Reading a nanobody interface on acetolactate synthase, one change at a time

The target is acetolactate synthase from Edaphobacter, an enzyme of branched-chain amino acid synthesis; the chain used here may be only one domain of it. Every structure and every verdict below is computed by a model, and none has been measured in a laboratory.

Target sequence: MVWTYRITAVARPRLVMRLAQVYDQHLLEIDRMSIVRERDVTAVRIEVQCDEYLAHRIHAKLYRLTDIAHVELSNAQEGIVSEGDIPSPNAPSQFDPMTPQP

The binder is a nanobody of 120 residues. Numbering runs straight along each chain, not by an antibody scheme.

Starting design: QVQLQESGGGLVQPGGSLRLSCAASGLTSSLYDASWYRQAPGKERELVATTFSAFGETQYADSVKGRFTISRDNAKNTVSLQMNSLKPEDTAVYYCNLKAVEGGRPYDYWGQGTQVTVSS

Computed backbone of the complex, before any changes:
Amino acid sequence: MVWTYRITAVARPRLVMRLAQVYDQHLLEIDRMSIVRERDVTAVRIEVQCDEYLAHRIHAKLYRLTDIAHVELSNAQEGIVSEGDIPSPNAPSQFDPMTPQP
Amino acid sequence: QVQLQESGGGLVQPGGSLRLSCAASGLTSSLYDASWYRQAPGKERELVATTFSAFGETQYADSVKGRFTISRDNAKNTVSLQMNSLKPEDTAVYYCNLKAVEGGRPYDYWGQGTQVTVSS
């Protein structure tokens, strides 16, 4: 099954290598990787082949990396498979306070 | 001070349409991801649609694919969700979410929510 990760992060030295290391630690080859860098932001798209269980484990690990603003997992057959069922370990909540910001 | 202002919710009959809008003010980053989430009473929040500023891509939940369209107007920092062929199952509070880098740090911005009710 082909999985696509879309990652938006703070641009830091070695960010792309740190992302790739997550897949390498699971013995996965990256089939495609695309990178856009602007000023202090880096966006990365990564495609791999693996089962759904492993895909969600990788998604959770990516969330725990420092400097990650957004990680979304999808596949071609189902679209967004979602971060919604996996708590965001690096974010304070799935949901900001209900009141307006001052 | 980033603020999100949502609009466009309301009551509509099944088969009808609504357009939600989310206007962001105070945002300085040009590279941000925008999403719509929804939550019905007693259910978990679910991701509905995302537009990525990089790569020109959008993604949809299977339950809304073909009926909903997310779009953005970068000149106005506005994100919209066009909802067509609405079903009672689409009844929920809809939340705008922006994930951005501001001042070298990642931030997760949320709107207050707008109610969408699909009922006969």

In its modelled pose, the nanobody lies across target strands and nearby loops. In CDR1, L31 rests on target V41, and D33 hydrogen-bonds to T8 and H70. In CDR2, F52 packs against R6, H70 and E72, F55 covers a patch that includes V36, A43 and V44, and E57 forms salt bridges with R6 and R45. In CDR3, K99 pairs with E83, V101 sits on V10, D40 and V41, and P106 touches V10, D67 and A69. Each candidate below alters the current parent, which is replaced only when a candidate is predicted to be better.

1. Problem: The starting design is the parent. Where does the V101K variant, a change in CDR3, land relative to it?
Solution: Far below it, by prediction, so the parent stays. V101 packs on target V10, D40 and V41. For K101 the model settles on no dependable placement, so its new contacts cannot be read. A likely reason is that a charged lysine suits the nonpolar V10 and V41 poorly, even with D40 close by.

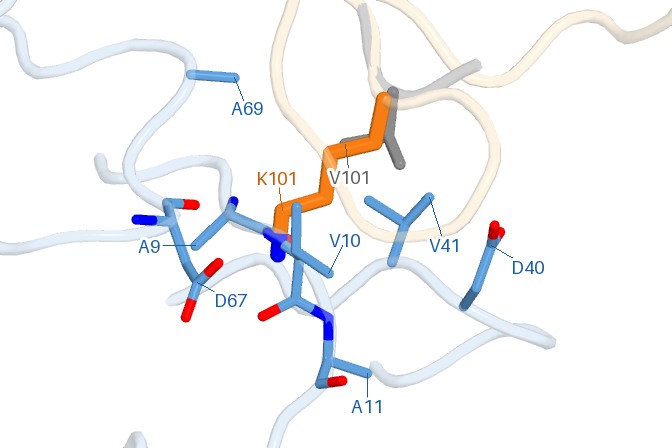
V101K in close-up, with the old side chain gray, the new one orange and target residues, including V10, D40 and V41, blue. These views use one predicted model apiece and draw its polar contacts as dashes; the text goes by what most predictions agree on, which may be fewer bonds.

2. Problem: Tag the F52Y/K99L/G103Y variant better, worse or tie. The first change is in CDR2, the others in CDR3.
Solution: Much worse, the model predicts, and the parent is kept. F52 packs on target R6, H70 and E72; K99 touches A69 and H70 and pairs with E83; G103 has only slight contact with D40. The variant's pose is too uncertain to read. Leucine cannot keep the charge pairing with E83, which may contribute, but the three changes are not separated.

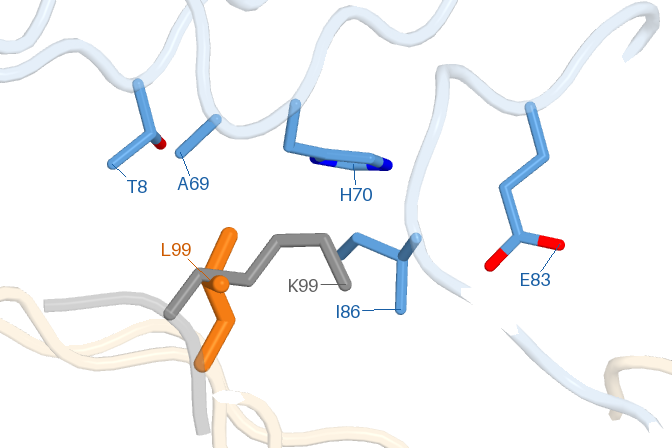
K99L from the triple change, beside target residues A69, H70 and E83.

3. Problem: Does D33S/K99Y, pairing a CDR1 change with a CDR3 change, leave binding intact?
Solution: No, it is predicted to impair binding, and the parent remains. D33 loses its hydrogen bonds to target T8 and H70, and S33 only packs on H70. Y99 also rests on H70, without the salt bridge K99 made to E83. The loss of polar and charged links probably hurts, though the shares of the two changes are unknown.

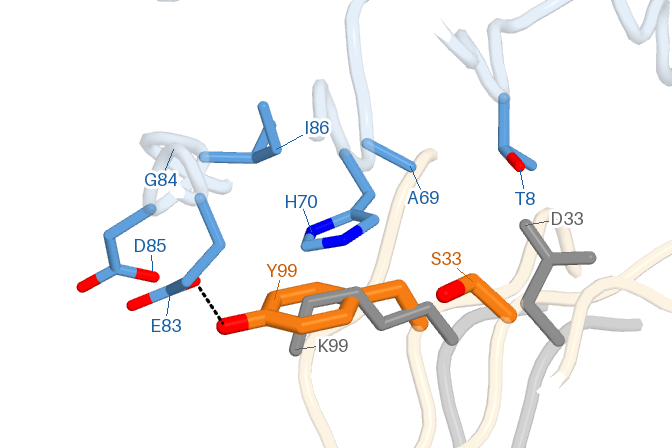
D33S and K99Y, with target residues T8, H70 and E83 among those drawn.

4. Problem: Say we engineer S35D/A100G into the parent, in CDR1 and CDR3. Gain, loss, or no real change in binding?
Solution: A predicted loss; the parent carries on. Residue 35 has no lasting target contact before or after, and residue 100 only grazes the target, near A69. Elsewhere the pose shifts: T50 loses its hydrogen bond to target E72 and F52 leaves H70, while L31 gains V36 and R37. These mixed contacts do not settle the cause.

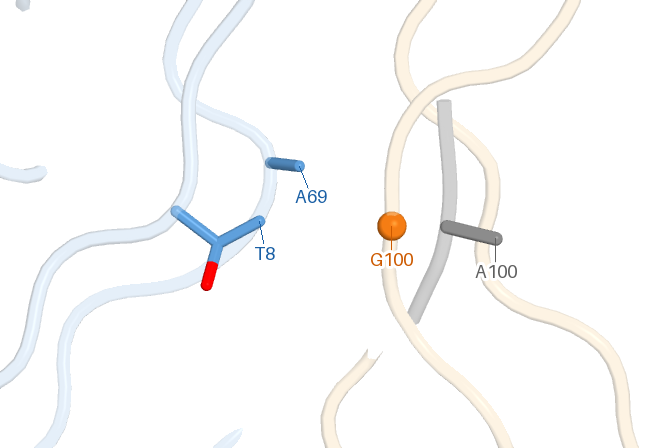
A100G near target residues T8 and A69.

5. Problem: Where does the E57Y/Q59W/K99N variant land relative to the parent? Two changes are in CDR2, one in CDR3.
Solution: Well below it, in the model's ranking, so the parent is unchanged. E57 bridges target R6 and R45, Q59 packs on R6 and I80, and K99 pairs with E83. No trustworthy pose emerges for the replacements. Tyrosine and asparagine carry no charge to replace those salt bridges, a plausible part of the loss, but the changes are not tested singly here.

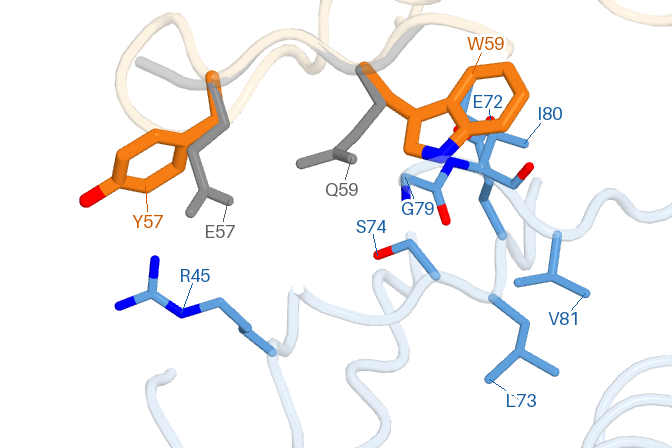
E57Y and Q59W, with target residues R45, E72 and I80 among those drawn.

6. Problem: Tag the S29R/L31F variant, two changes in CDR1: better, worse or tie?
Solution: Worse by a wide margin, according to the prediction; the parent holds. R29 gains a salt bridge with target D40 but also sits near R39, a like charge. F31 loses L31's packing on V41. As the pose moves, D33 gives up its contacts with T8 and H70, which may cost more than the new salt bridge returns.

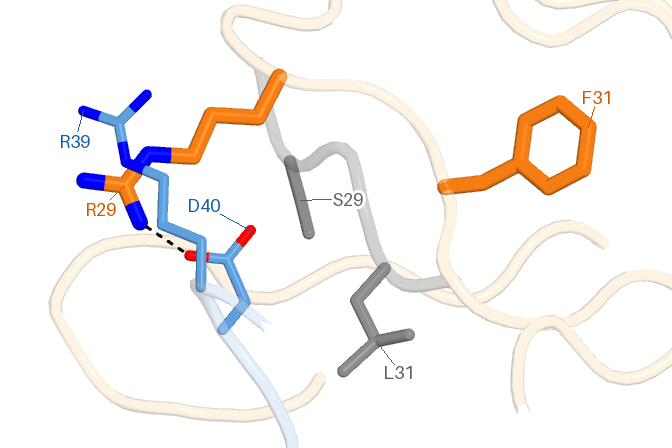
S29R and L31F beside target residues R39 and D40.

7. Problem: Does F52V/A100D, a CDR2 change joined to a CDR3 change, leave binding intact?
Solution: No, the model expects it to impair binding severely, and the parent stays in place. F52 spans target R6, H70 and E72, while A100 only brushes A69. The variant has no pose firm enough to interpret. Valine is smaller and not aromatic, so it probably fills this site less well, but A100D may share the blame.

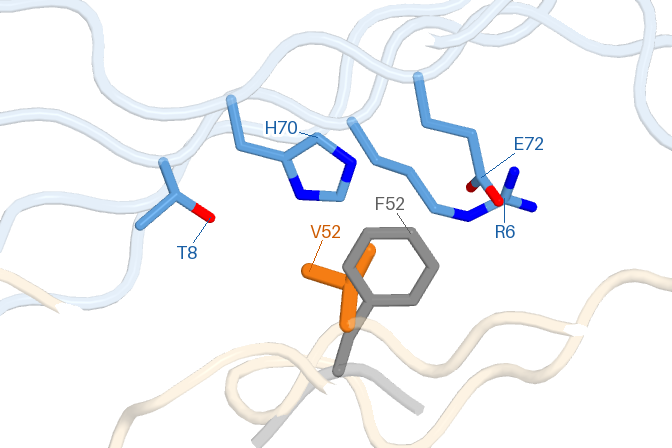
F52V, with target residues R6, H70 and E72 among those drawn.

8. Problem: Say we engineer F55D into the parent's CDR2. Gain, loss, or no real change in binding?
Solution: A predicted gain, and this candidate becomes the parent. F55 packs on target residues S34 through V36 and A43 through R45. D55 gives up most of that surface and forms salt bridges with R6 and R45. An acid facing two arginines is a sensible match, and it appears to outweigh the loss of T50's contacts with E72.

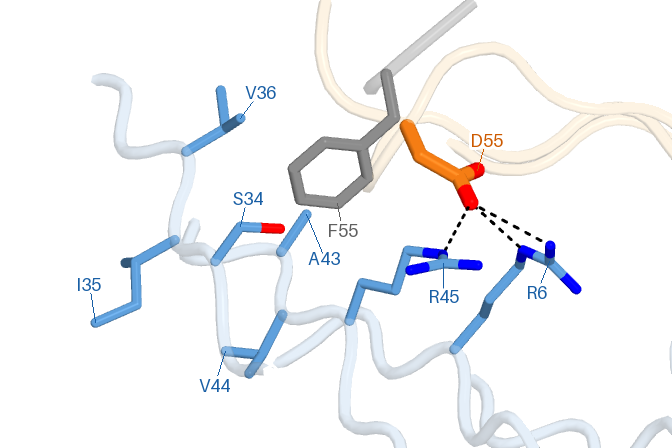
F55D, with target residues R6, V36, V44 and R45 among those drawn.

9. Problem: Where does P106G, a single CDR3 change, land relative to the new parent?
Solution: Below it, the model predicts, so the D55 parent remains. P106 packs on target D67 and A69. G106 keeps only faint contact with V10, A69 and F95, and the pose shifts. Glycine has no side chain with which to cover this surface, which likely explains the drop.

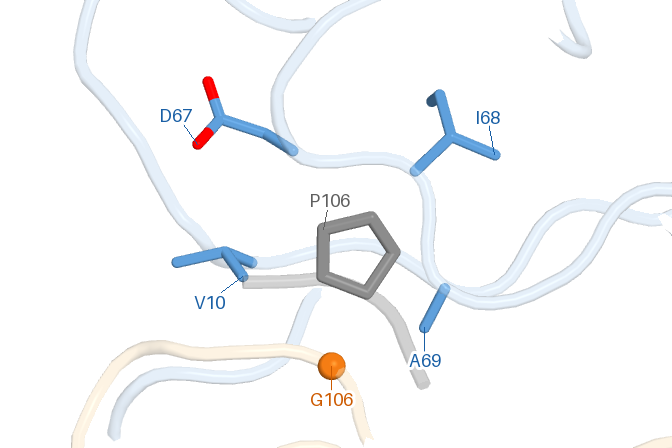
P106G beside target residues V10, D67, I68 and A69.

10. Problem: Tag the D55L/Q59S variant, two CDR2 changes: better, worse or tie?
Solution: Better, by prediction, and it is the next parent. D55 loses its salt bridges to target R6 and R45, but L55 packs on both, and on A43 and V44. S59 hydrogen-bonds to E72 and still touches I80, while T50 regains its hydrogen bond to E72. Leucine plausibly suits the nonpolar A43 and V44, but the two changes share the credit.

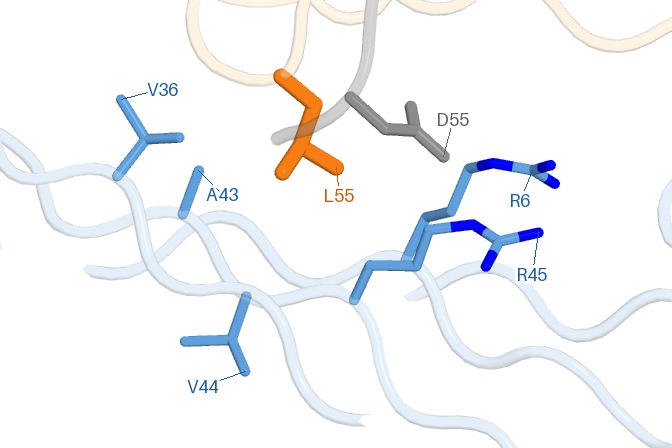
D55L, with target residues R6, A43, V44 and R45 among those drawn.

11. Problem: Does S30Q/T50R/F52E, one change in CDR1 and two in CDR2, leave binding intact?
Solution: No, it is predicted to impair binding badly; the parent is retained. S30 hardly meets target R39, T50 hydrogen-bonds to E72, and F52 packs on R6, H70 and E72. The new contacts cannot be assigned with confidence. E52 would place a negative charge near E72, a possible penalty, but the test is a joint one.

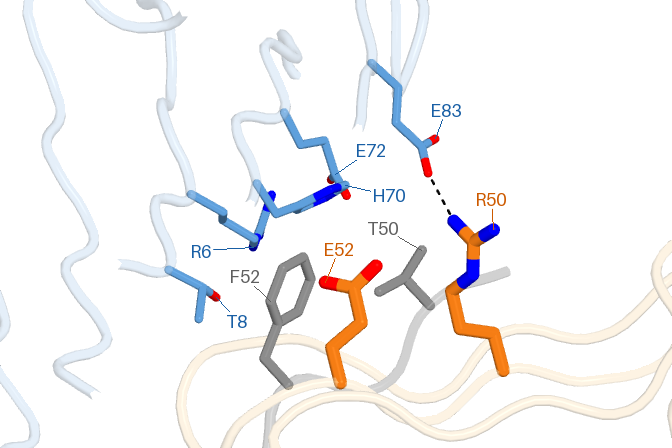
T50R and F52E, with target residues R6, H70 and E72 among those drawn.

12. Problem: Say we engineer F52S/E57T/Y109M into the parent, in CDR2 and CDR3. Gain, loss, or no real change in binding?
Solution: A large predicted loss, so the parent continues. F52 packs on target R6, H70 and E72, E57 bridges R6 and R45, and Y109 has no steady contact. The modelled variant offers no reliable interface. Threonine cannot supply E57's charge, which may matter here, though no change is isolated.

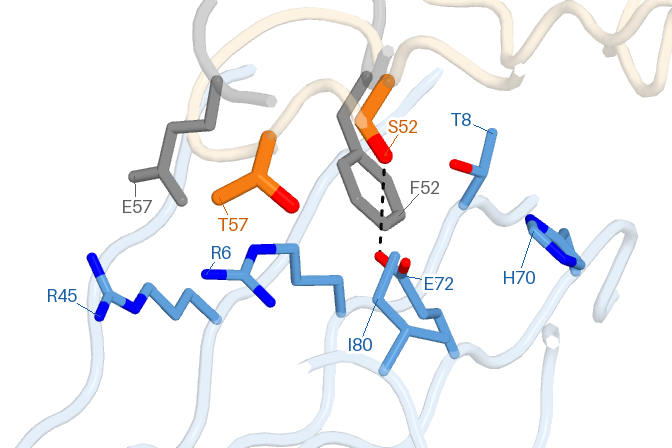
F52S and E57T, with target residues R6, R45, H70 and E72 among those drawn.

13. Problem: Where does D33N, alone in CDR1, land relative to the parent?
Solution: Far below it, in the computed ranking, and the parent is untouched. D33 hydrogen-bonds to target T8 and H70 and packs on both. N33 keeps the hydrogen bond to T8 and the packing on H70, but not the hydrogen bond to H70. Asparagine is close to aspartate in size, so the missing negative charge is the likely problem.

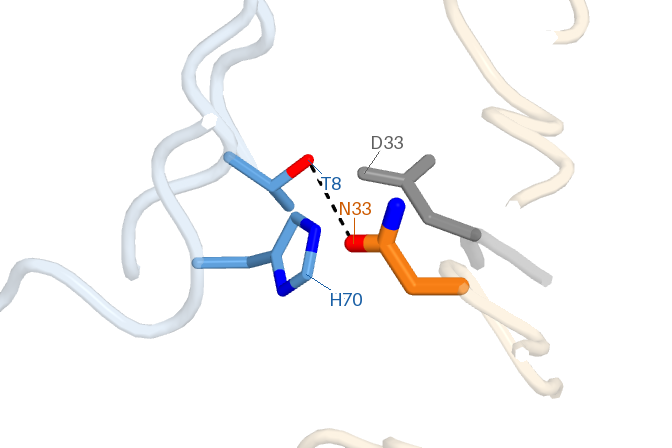
D33N beside target residues T8 and H70.

14. Problem: Tag the E102I/Y107E/D108S variant, three CDR3 changes: better, worse or tie?
Solution: Better, the model predicts, and it takes over as the parent. None of the three positions holds a steady target contact before or after. With a shift in pose, P106 gains packing on target D67 and I68, while L55 loses R45. An indirect effect through the loop is possible, but the contacts do not prove it or divide the credit.

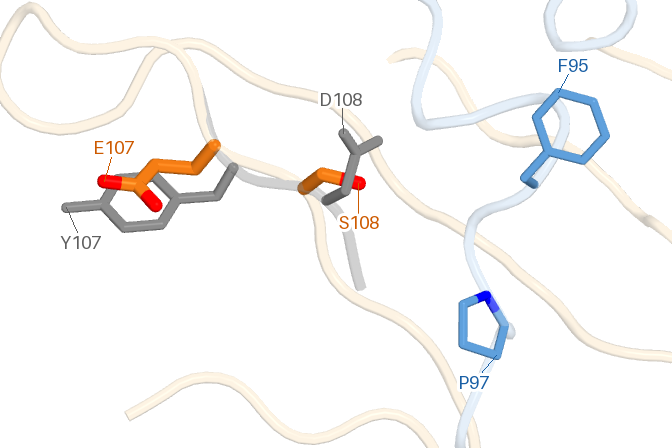
Y107E and D108S near target residues F95 and P97.

15. Problem: Does F52I/P106G, in CDR2 and CDR3, leave binding intact?
Solution: No, a severe impairment is predicted, and the parent stands. I52 still packs on target R6 and H70 but loses E72. G106 gives up P106's packing on V10, D67, I68 and A69, leaving only faint contact. New links from E57 and S59 to R6 do not compensate. Less side-chain surface at both positions probably contributes.

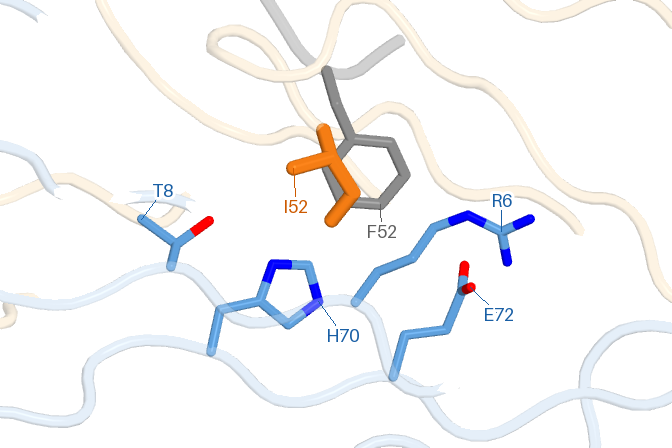
F52I, with target residues R6, H70 and E72 among those drawn.

16. Problem: Say we engineer L31I/E57F/V101I into the parent, one change in each CDR. Gain, loss, or no real change in binding?
Solution: A large loss, by prediction; the parent is kept. L31 packs on target E38, R39 and V41, E57 bridges R6 and R45, and V101 packs on V10, D40 and V41. The variant's placement is too doubtful to compare. Phenylalanine cannot replace E57's charge, a likely factor, but the two isoleucines may matter too.

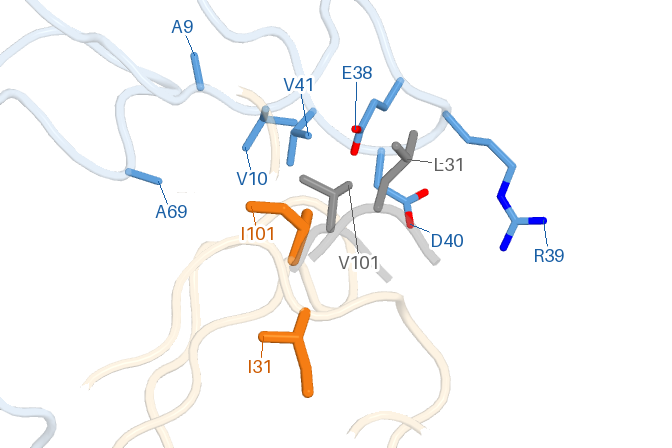
L31I and V101I, with target residues V10, E38, D40 and V41 among those drawn.

The overall best is the candidate from paragraph 14, predicted to be far better than the starting design. It carries F55L/Q59S/E102I/Y107E/D108S.

Final design: QVQLQESGGGLVQPGGSLRLSCAASGLTSSLYDASWYRQAPGKERELVATTFSALGETSYADSVKGRFTISRDNAKNTVSLQMNSLKPEDTAVYYCNLKAVIGGRPESYWGQGTQVTVSS

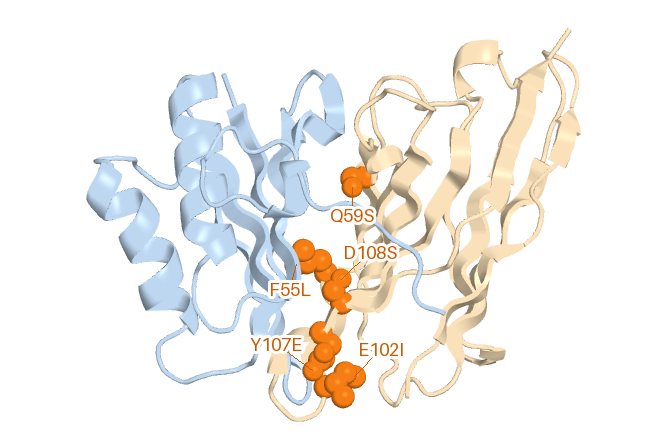
The whole final complex, with the target pale blue, the binder pale orange and the side chains that differ from the start shown as orange spheres.

What does this target want from a binder? The predictions favor an acid at 33, where D33 meets target T8 and H70; even asparagine, tested alone, falls far. They favor a nonpolar side chain at 101, against V10 and V41, since lysine alone also fails badly. Proline at 106 is preferred to glycine.

Other lessons are less certain because changes came together. Every candidate that replaces F52 does much worse, so a large aromatic against R6, H70 and E72 looks worth keeping. The same holds for the acid at E57, facing R6 and R45, and every replacement of K99 or L31 also loses. Position 55 is more flexible: aspartate can pair with the arginines, and leucine, tested alongside Q59S, can cover A43 and V44. Positions 102, 107 and 108 make no steady contact, yet changing them together is predicted to help.

The model therefore advises against giving up the charge at 33 or 57, putting a charge at 101, or trimming the side chains at 52 and 106.